The target is a largely helical portion of human alsin (ALS2). Its binding site lies across several helices and mixes hydrophobic side chains with polar and positively charged ones. The binder is an antibody Fv.

Target sequence: GYIASLHELATTERRFYSKLSDIKSQILRPLLSLENLGTTTTVQLLQEVASRFSKLCYLIGQHGASLSSFLHGVKEARSLVILKHSSLFLDSYTEYCTSITNFLVMGGFQLLAKPAIDFLNKNQELLQDLSEVNDENTQLMEILNTLFFLPIRRLHNYAKVLLKLATCFEVASPEYQKLQDSSSCYECLALHLGRK

Starting binder: VH: EVQLVESGAEVKKPGSSVKVSCKASGGTFSDYAISWVRQAPGQGPEWMGGIIPIFDTAKYAPKFQGRVTITADDFAGTVYMELSSLRSEDTAMYYCARESYWGDYFDYWGKGTTVTVSS VL: QSVLTQPPSVSAAPGQKVTISCSGSSSNIGDNYVSWYQQLPGTAPKLLIYDNNKRPSGIPDRFSGSKSGTSATLGITGLQTGDEANYYCGTWDDSLSAGYVFGGGTKLTVL

Predicted complex (target, then binder):
Amino acid sequence: GYIASLHELATTERRFYSKLSDIKSQILRPLLSLENLGTTTTVQLLQEVASRFSKLCYLIGQHGASLSSFLHGVKEARSLVILKHSSLFLDSYTEYCTSITNFLVMGGFQLLAKPAIDFLNKNQELLQDLSEVNDENTQLMEILNTLFFLPIRRLHNYAKVLLKLATCFEVASPEYQKLQDSSSCYECLALHLGRK
Amino acid sequence: EVQLVESGAEVKKPGSSVKVSCKASGGTFSDYAISWVRQAPGQGPEWMGGIIPIFDTAKYAPKFQGRVTITADDFAGTVYMELSSLRSEDTAMYYCARESYWGDYFDYWGKGTTVTVSS
Amino acid sequence: QSVLTQPPSVSAAPGQKVTISCSGSSSNIGDNYVSWYQQLPGTAPKLLIYDNNKRPSGIPDRFSGSKSGTSATLGITGLQTGDEANYYCGTWDDSLSAGYVFGGGTKLTVL
């Protein structure tokens, strides 16, 4: 029902935020504090990834924190930020995906200087845990790719939760139509970004 | 380049309220945390609270809880701070400042506006 | 009363080095990244150092930062008369009602 779907959104958002927050604090911030990370171009591309990742992490964290108002009945579903401000969320995910794709196409983590590669190797167990890769023989570069594409998987979950929320309203209602349209936007973007 | 602009200086009597506004130019505003920081003459800055306009939820420093109200009009791109029950010690420069997504710091500050409380 | 403690003033001649300390607790400097702000006379504060020791674009490398335990330090080498300003440390405080806290400030006088 309605409350169960909101609870699912809140719980999964909090869990996803925790994962992104750990990636930022334990991997990205320490990595970017190293001296001589690589060529100017490689560093600039990585800085763009970090900037867009930080924006997503921040928005997801704030969204998760805001959901208590909906669970306690203070706010109605039409005020959900992923619905009311869907273009901001969709654009932020697109910008992030563009940044990580640009970085990887240009050589990605393999082009980082030795101190950066050494840092990533020393943290391989943490990276594997955060990426949810189960095969212990998975190469570092594959783990990193999996990890930095985790945000795209979240779009599909938004689409599913919005559709579940829609089922709590009559099919002819404005609420149903808005929820279904928004769900379709998130799903369409997820499929589009996933093919890259 | 992001520029933050506060509303004009105010002279108020004790017991009244003041409402100061902040607008941004040169960038997006509604998805950043915007804070209010005051600085009394000869003192260090003091964080009062902040808001992210799209989430419409303000956070307040404990010292100001109950006297300060921070709101946003995300359509107009404006953040407001209202301080009630003014006292002479509320005489200060009031700044709006934008929090960085990256870390726990303010990367852009307005020029500030003076609120003077005198009888 | 400031949560973070700074010396009220420091002075040195042009070309010399000065350090400015900032003392806090485990709930602020100990657990969180420290920033430093420069406030020139009659102006708003300006970010000088973030993430304990990083400089934003446009800040010269004669400004440096460090953190050890619950204390942070701003270092300025090659002092210039234009460095005469108030300097504030700042950080997040994790105690009961999380909020941002500033030091009381240090006035730097260049001879």

Every structure and binding outcome described here is a computational prediction, not a measurement. Numbering is sequential along each chain, and binder residues are labelled heavy or light.

In the starting model, heavy Tyr101 and Trp102 of CDR-H3 cover a surface running from target Leu32 to Tyr58, while heavy Ile52, Ile54 and Phe55 of CDR-H2 cover the patch around target Gln62 and His85. Salt bridges join heavy Asp31 to target Lys55 and light Asp51 to target Arg29. Each trial modifies the parent sequence, meaning the best design so far.

## Trial 1: light 94 and 98

Changing light aspartate 94 to serine and alanine 98 to glutamate gives an estimated affinity close to that of the parent sequence, which is retained. Neither CDR-L3 position holds a contact before or after. A salt bridge appears between heavy Asp74 and target Lys84, without evident benefit.

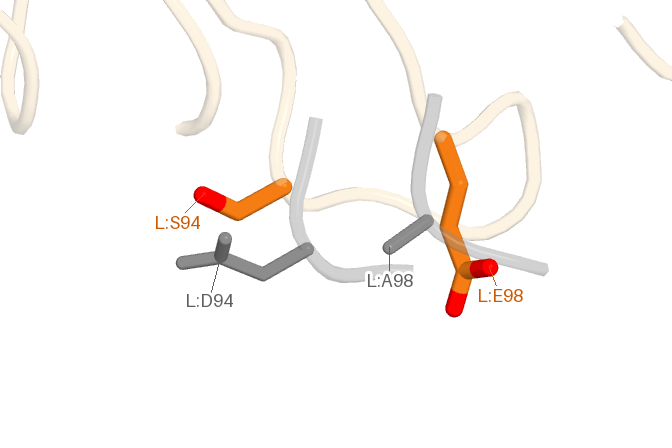
Light aspartate 94 to serine and alanine 98 to glutamate, with old side chains gray and new ones orange; target residues, otherwise blue, are too distant to appear. Dashes in these pictures mark polar contacts in a single prediction; the discussion ignores those that don't recur across predictions.

## Trial 2: heavy 50 and 59, light 94

With heavy glycine 50 to tyrosine, heavy lysine 59 to glutamate and light aspartate 94 to serine, the binder is expected to bind slightly less strongly. None of these positions engages the target in either form, so contacts do not explain the decline. The parent sequence stands.

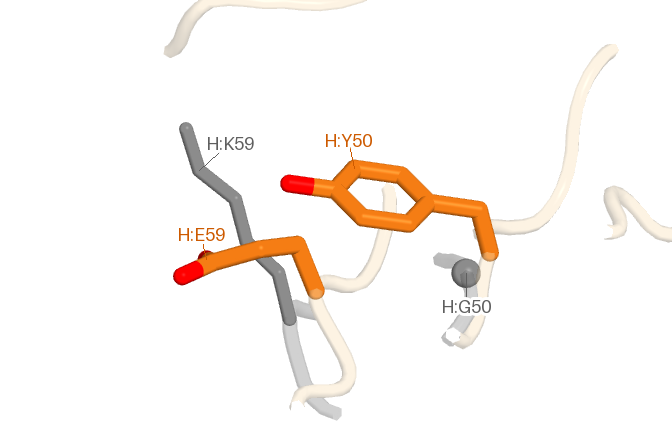
Heavy glycine 50 to tyrosine and lysine 59 to glutamate, with no target residue in range.

## Trial 3: light 54 and 94

The variant carrying light lysine 54 to arginine and aspartate 94 to serine is predicted to bind more strongly and becomes the parent sequence. In CDR-L2, light Lys54 rests against target Ser33, whereas the arginine lies against target Leu32. Its broad, flat guanidinium group may cover the leucine better. Light 94 remains out of contact, making arginine the likelier contributor, although it is not tested alone. Elsewhere, heavy Tyr101 exchanges packing against target Ser54 for a backbone hydrogen bond, and heavy Ile54 leaves target Leu88.

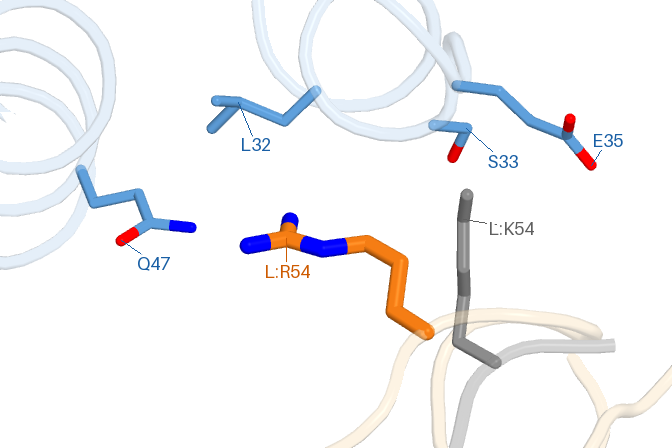
Light lysine 54 to arginine, with target Leu32, Ser33, Glu35 and Gln47.

## Trial 4: heavy 50, light 54

Heavy glycine 50 to arginine with light arginine 54 to lysine gives an estimated affinity that is probably lower, and neither substitution is kept. Heavy Arg50 only grazes target Tyr58 and Gln62. The restored lysine gives up target Leu32 for a marginal contact with Ser33, and heavy Tyr101 reverts from hydrogen bonding to packing at target Ser54.

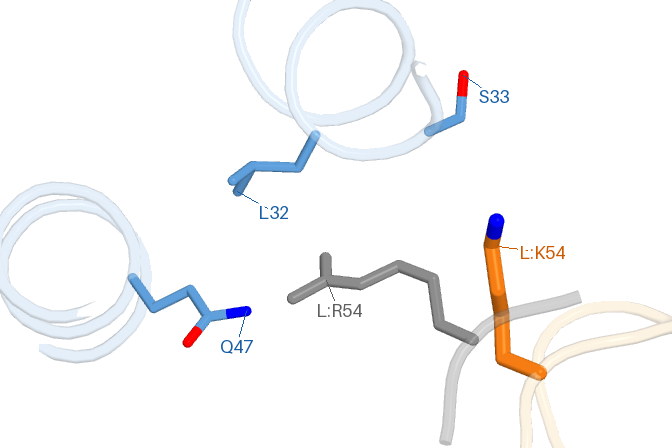
Light arginine 54 to lysine, with target Leu32, Ser33 and Gln47.

## Trial 5: heavy 57, light 54

If heavy threonine 57 changes to glutamate and light arginine 54 to lysine, binding is expected to weaken, so the parent sequence is retained. Heavy 57 merely shifts from brushing target Gln62 to brushing Ser69. Light Lys54 hydrogen-bonds to the backbone of target Leu32 and Ser33, but leans on the serine instead of the leucine. Both reversions suggest that covering target Leu32 matters, though each includes a second substitution.

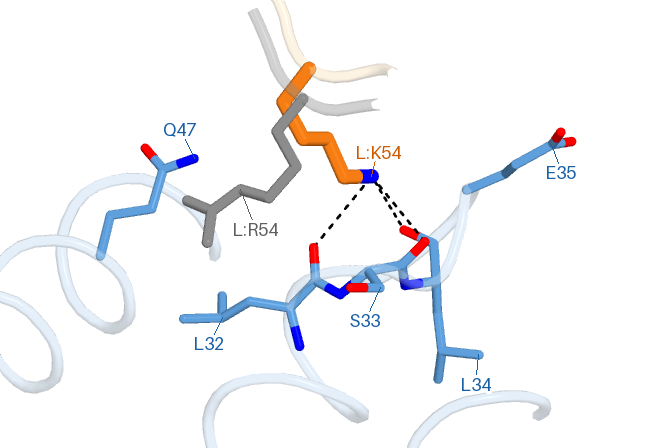
Light arginine 54 to lysine, with target Leu32, Ser33, Leu34, Glu35 and Gln47.

## Trial 6: heavy 54, 56 and 59

The variant with heavy isoleucine 54 to leucine, aspartate 56 to glycine and lysine 59 to glutamate is predicted to bind far less strongly and is set aside. Heavy Leu54 keeps the contact with target His85 and adds Leu88, while the other two positions stay unengaged. Heavy Tyr101 loses its backbone hydrogen bond to target Ser54, but these small shifts hardly account for so large a drop.

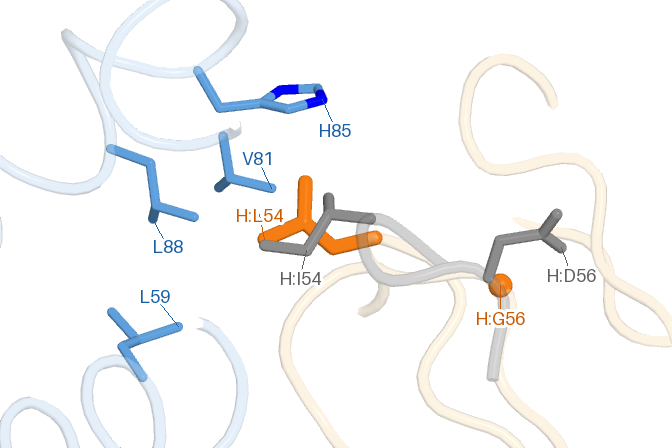
Heavy isoleucine 54 to leucine and aspartate 56 to glycine, with target Leu59, Val81, His85 and Leu88.

## Trial 7: heavy 30, 54 and 56

Changing heavy serine 30 to arginine, isoleucine 54 to leucine and aspartate 56 to glycine gives an estimated affinity below that of the parent sequence, which stays. Heavy Arg30 just reaches target His85. Heavy Leu54 again adds target Leu88, and heavy Tyr101 again loses its hydrogen bond to target Ser54. The β-branched isoleucine may suit this loop better, but leucine is not separated from the accompanying glycine.

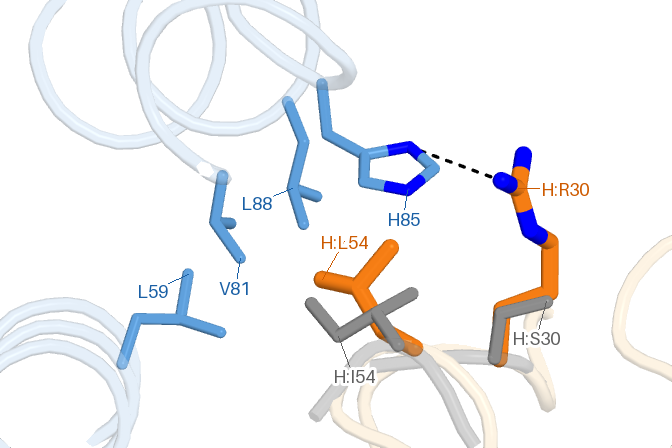
Heavy isoleucine 54 to leucine and serine 30 to arginine, with target Leu59, Val81, His85 and Leu88.

## Trial 8: heavy 30 and 31, light 32 and 53

With heavy serine 30 to arginine, heavy aspartate 31 to glutamate, light asparagine 32 to lysine and light asparagine 53 to lysine, the binder is expected to bind more strongly. All four enter the parent sequence.

Unlike the serine, heavy Arg30 is long enough to hydrogen-bond to target His85 and lie against Leu88. Heavy Glu31 preserves the salt bridge to target Lys55 and the contact with Leu88, and heavy Asp74 gains packing against target His85. Light Lys53 turns a glancing contact with target Ser33 into a hydrogen bond to its backbone, while light 32 stays unengaged. The gain plausibly comes from both edges of the interface and cannot be assigned to one substitution.

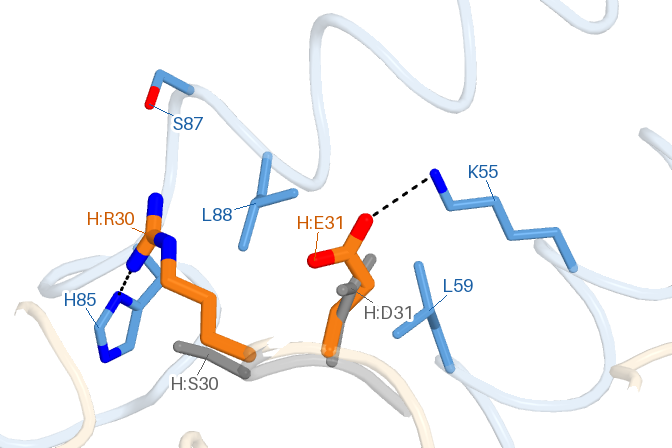
Heavy aspartate 31 to glutamate and serine 30 to arginine, with target Lys55, Leu59, His85, Ser87 and Leu88.

## Trial 9: heavy 31, 55 and 102

The variant with heavy glutamate 31 to phenylalanine, phenylalanine 55 to alanine and tryptophan 102 to lysine is predicted to bind far less strongly and is discarded. It cannot be placed reliably on the target, so only the old contacts are informative. The glutamate pairs with target Lys55, the phenylalanine covers target Leu59, Gln62, His63 and Val81, and the tryptophan sits among target Lys24, Leu28, Arg29, Leu32 and Ala50. Removing a charge pair and both aromatic rings likely strips away much of the interface core.

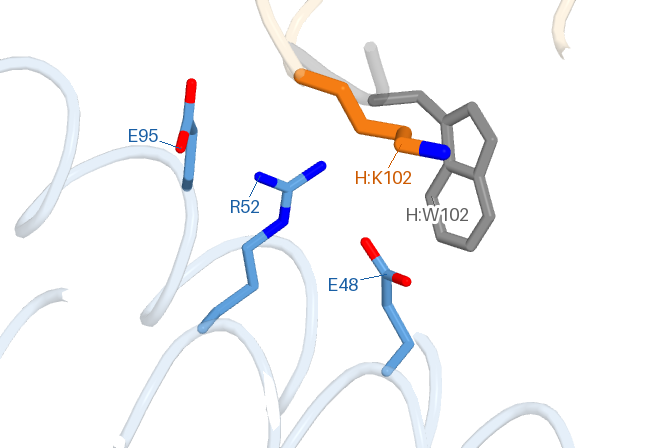
Heavy tryptophan 102 to lysine, with the parent binder overlaid on the variant's pose beside target Glu48, Arg52 and Glu95.

## Trial 10: heavy 30, 56 and 101

Changing heavy arginine 30 to histidine, aspartate 56 to glutamate and tyrosine 101 to aspartate gives a far lower estimated affinity, and the parent sequence stands. Heavy Asp101 only skims target Ser54, Lys55 and Tyr58, which the tyrosine covers, suggesting that a small carboxylate cannot replace the ring even near a lysine. Heavy His30 holds neither target His85 nor Leu88, heavy Asp74 loses target Lys84 and His85, and heavy 56 remains peripheral. New contacts from heavy Tyr32, Ala33 and Ile54 do not compensate.

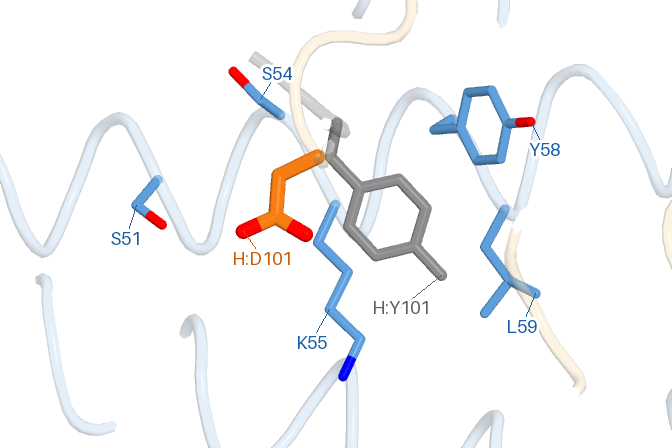
Heavy tyrosine 101 to aspartate, with target Ser51, Ser54, Lys55, Tyr58 and Leu59.

## Trial 11: heavy 56, 57 and 103, light 31

With heavy aspartate 56 to glycine, threonine 57 to serine and glycine 103 to glutamate, plus light aspartate 31 to glutamate, binding is expected to be slightly stronger. All four are carried forward.

Of the new residues, only heavy Glu103 engages the target, lying against Tyr58, whereas the glycine only brushes target Lys24 and Arg29. Heavy Asp104 gains a salt bridge to target Arg29, and the backbone hydrogen bond of heavy Trp102 moves from target Lys24 to Arg29. Lost packing of heavy Phe55 against target Leu59, and of heavy Trp102 against target Leu28, may limit the gain.

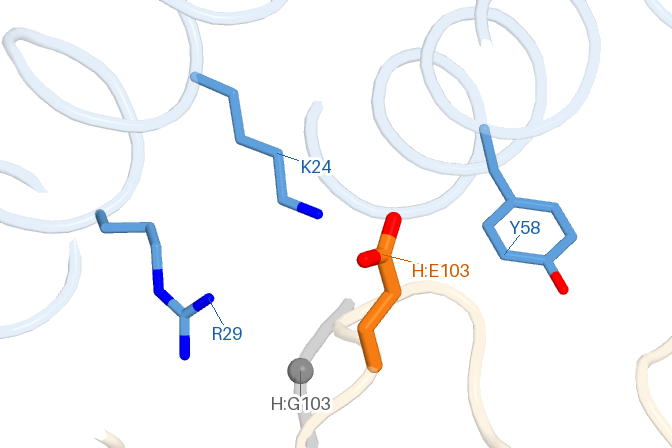
Heavy glycine 103 to glutamate, with target Lys24, Arg29 and Tyr58.

## Trial 12: heavy 32, light 31

The variant with heavy tyrosine 32 to tryptophan and light glutamate 31 to asparagine is predicted to bind far less strongly and is not kept. Neither original residue holds a contact, and the tryptophan only grazes target Tyr58. Heavy Glu31 and Ala33 gain contacts, but heavy Arg30 and Ile54 lose target Leu88, and heavy Tyr101 loses its backbone hydrogen bond to target Lys24. The larger ring may displace the neighbouring loops.

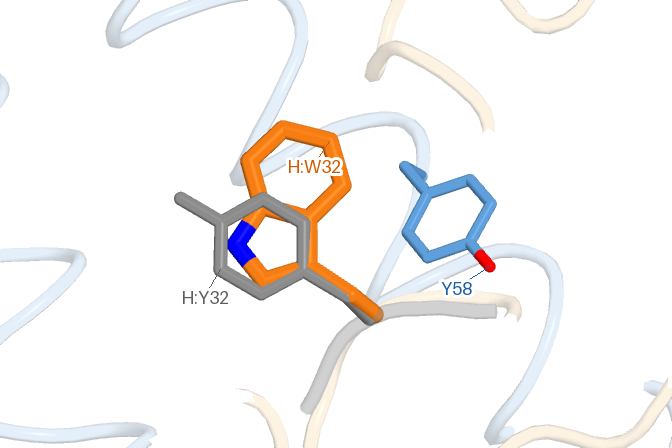
Heavy tyrosine 32 to tryptophan, with target Tyr58.

## Trial 13: heavy 32, light 31 and 92

Heavy tyrosine 32 to tryptophan, light glutamate 31 to asparagine and light tryptophan 92 to tyrosine give an estimated affinity far below that of the parent sequence, which is retained. None contacts the target steadily. Heavy Arg30 again loses target Leu88, and heavy Asp74 loses its salt bridge to target Lys84, despite gains that include a salt bridge from light Lys53 to target Glu35. An indirect effect of the pair shared with trial 12 seems likely.

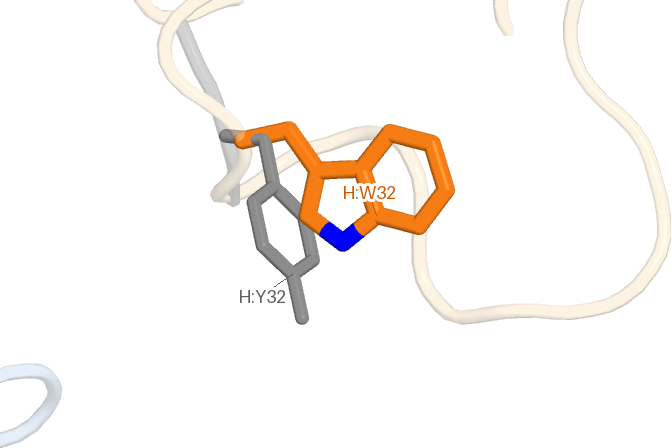
Heavy tyrosine 32 to tryptophan, with no target residue near enough to show.

## Trial 14: heavy 31 and 59, light 54

If heavy glutamate 31 changes to aspartate, heavy lysine 59 to arginine and light arginine 54 to tyrosine, binding is expected to be far weaker, so the parent sequence stands. The shorter heavy Asp31 still pairs with target Lys55 but loses Leu88, as does heavy Arg30. Light Tyr54 hydrogen-bonds to the target backbone yet, like lysine, rests on Ser33 instead of Leu32. Heavy 59 stays unengaged, and heavy Tyr101 loses its bond to target Lys24. Reduced coverage of both leucines may contribute to the drop.

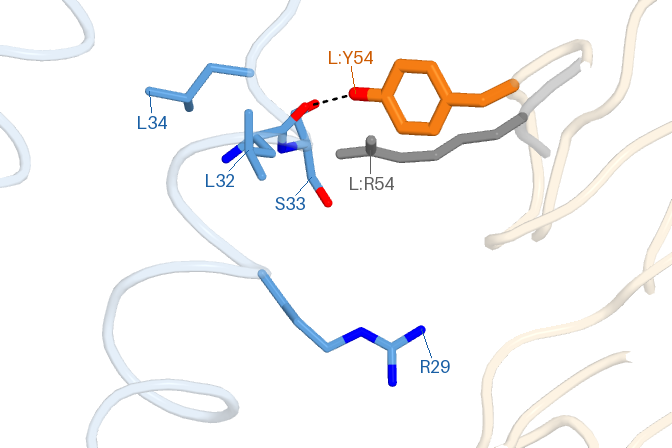
Light arginine 54 to tyrosine, with target Arg29, Leu32, Ser33 and Leu34.

## Final design and target preferences

The best design is the trial 11 variant, which also carries the substitutions of trials 3 and 8. It is predicted to bind far more strongly than the starting binder, through a confidently modelled interface.

Final binder: VH: EVQLVESGAEVKKPGSSVKVSCKASGGTFREYAISWVRQAPGQGPEWMGGIIPIFGSAKYAPKFQGRVTITADDFAGTVYMELSSLRSEDTAMYYCARESYWEDYFDYWGKGTTVTVSS VL: QSVLTQPPSVSAAPGQKVTISCSGSSSNIGEKYVSWYQQLPGTAPKLLIYDNKRRPSGIPDRFSGSKSGTSATLGITGLQTGDEANYYCGTWDSSLSAGYVFGGGTKLTVL

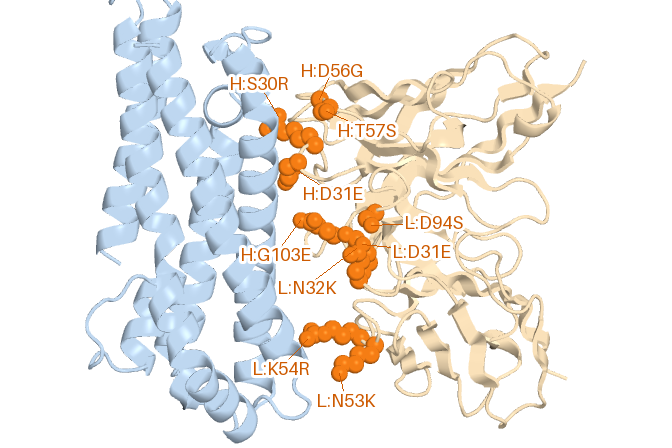
The final complex, with the target pale blue, the binder pale orange and side chains that differ from the start as orange spheres.

The predictions favor an aromatic core, with heavy Tyr101 on target Lys55 and Tyr58, heavy Trp102 among target Lys24, Arg29 and Leu32, and heavy Phe55 on target Gln62, His63 and Val81, supported by heavy Ile52 and Ile54. They favor acidic partners for the site's basic residues: heavy Glu31 for target Lys55, heavy Asp74 for target Lys84, and heavy Asp104 and light Asp51 for target Arg29. Long side chains extend the packing, with heavy Arg30 on target Leu88, heavy Glu103 on target Tyr58 and light Arg54 on target Leu32.

They disfavor small or charged replacements for the core aromatics, leucine at heavy 54, lysine or tyrosine at light 54, and tryptophan at heavy 32 combined with asparagine at light 31. Because every trial combines substitutions, each single-position preference remains an inference.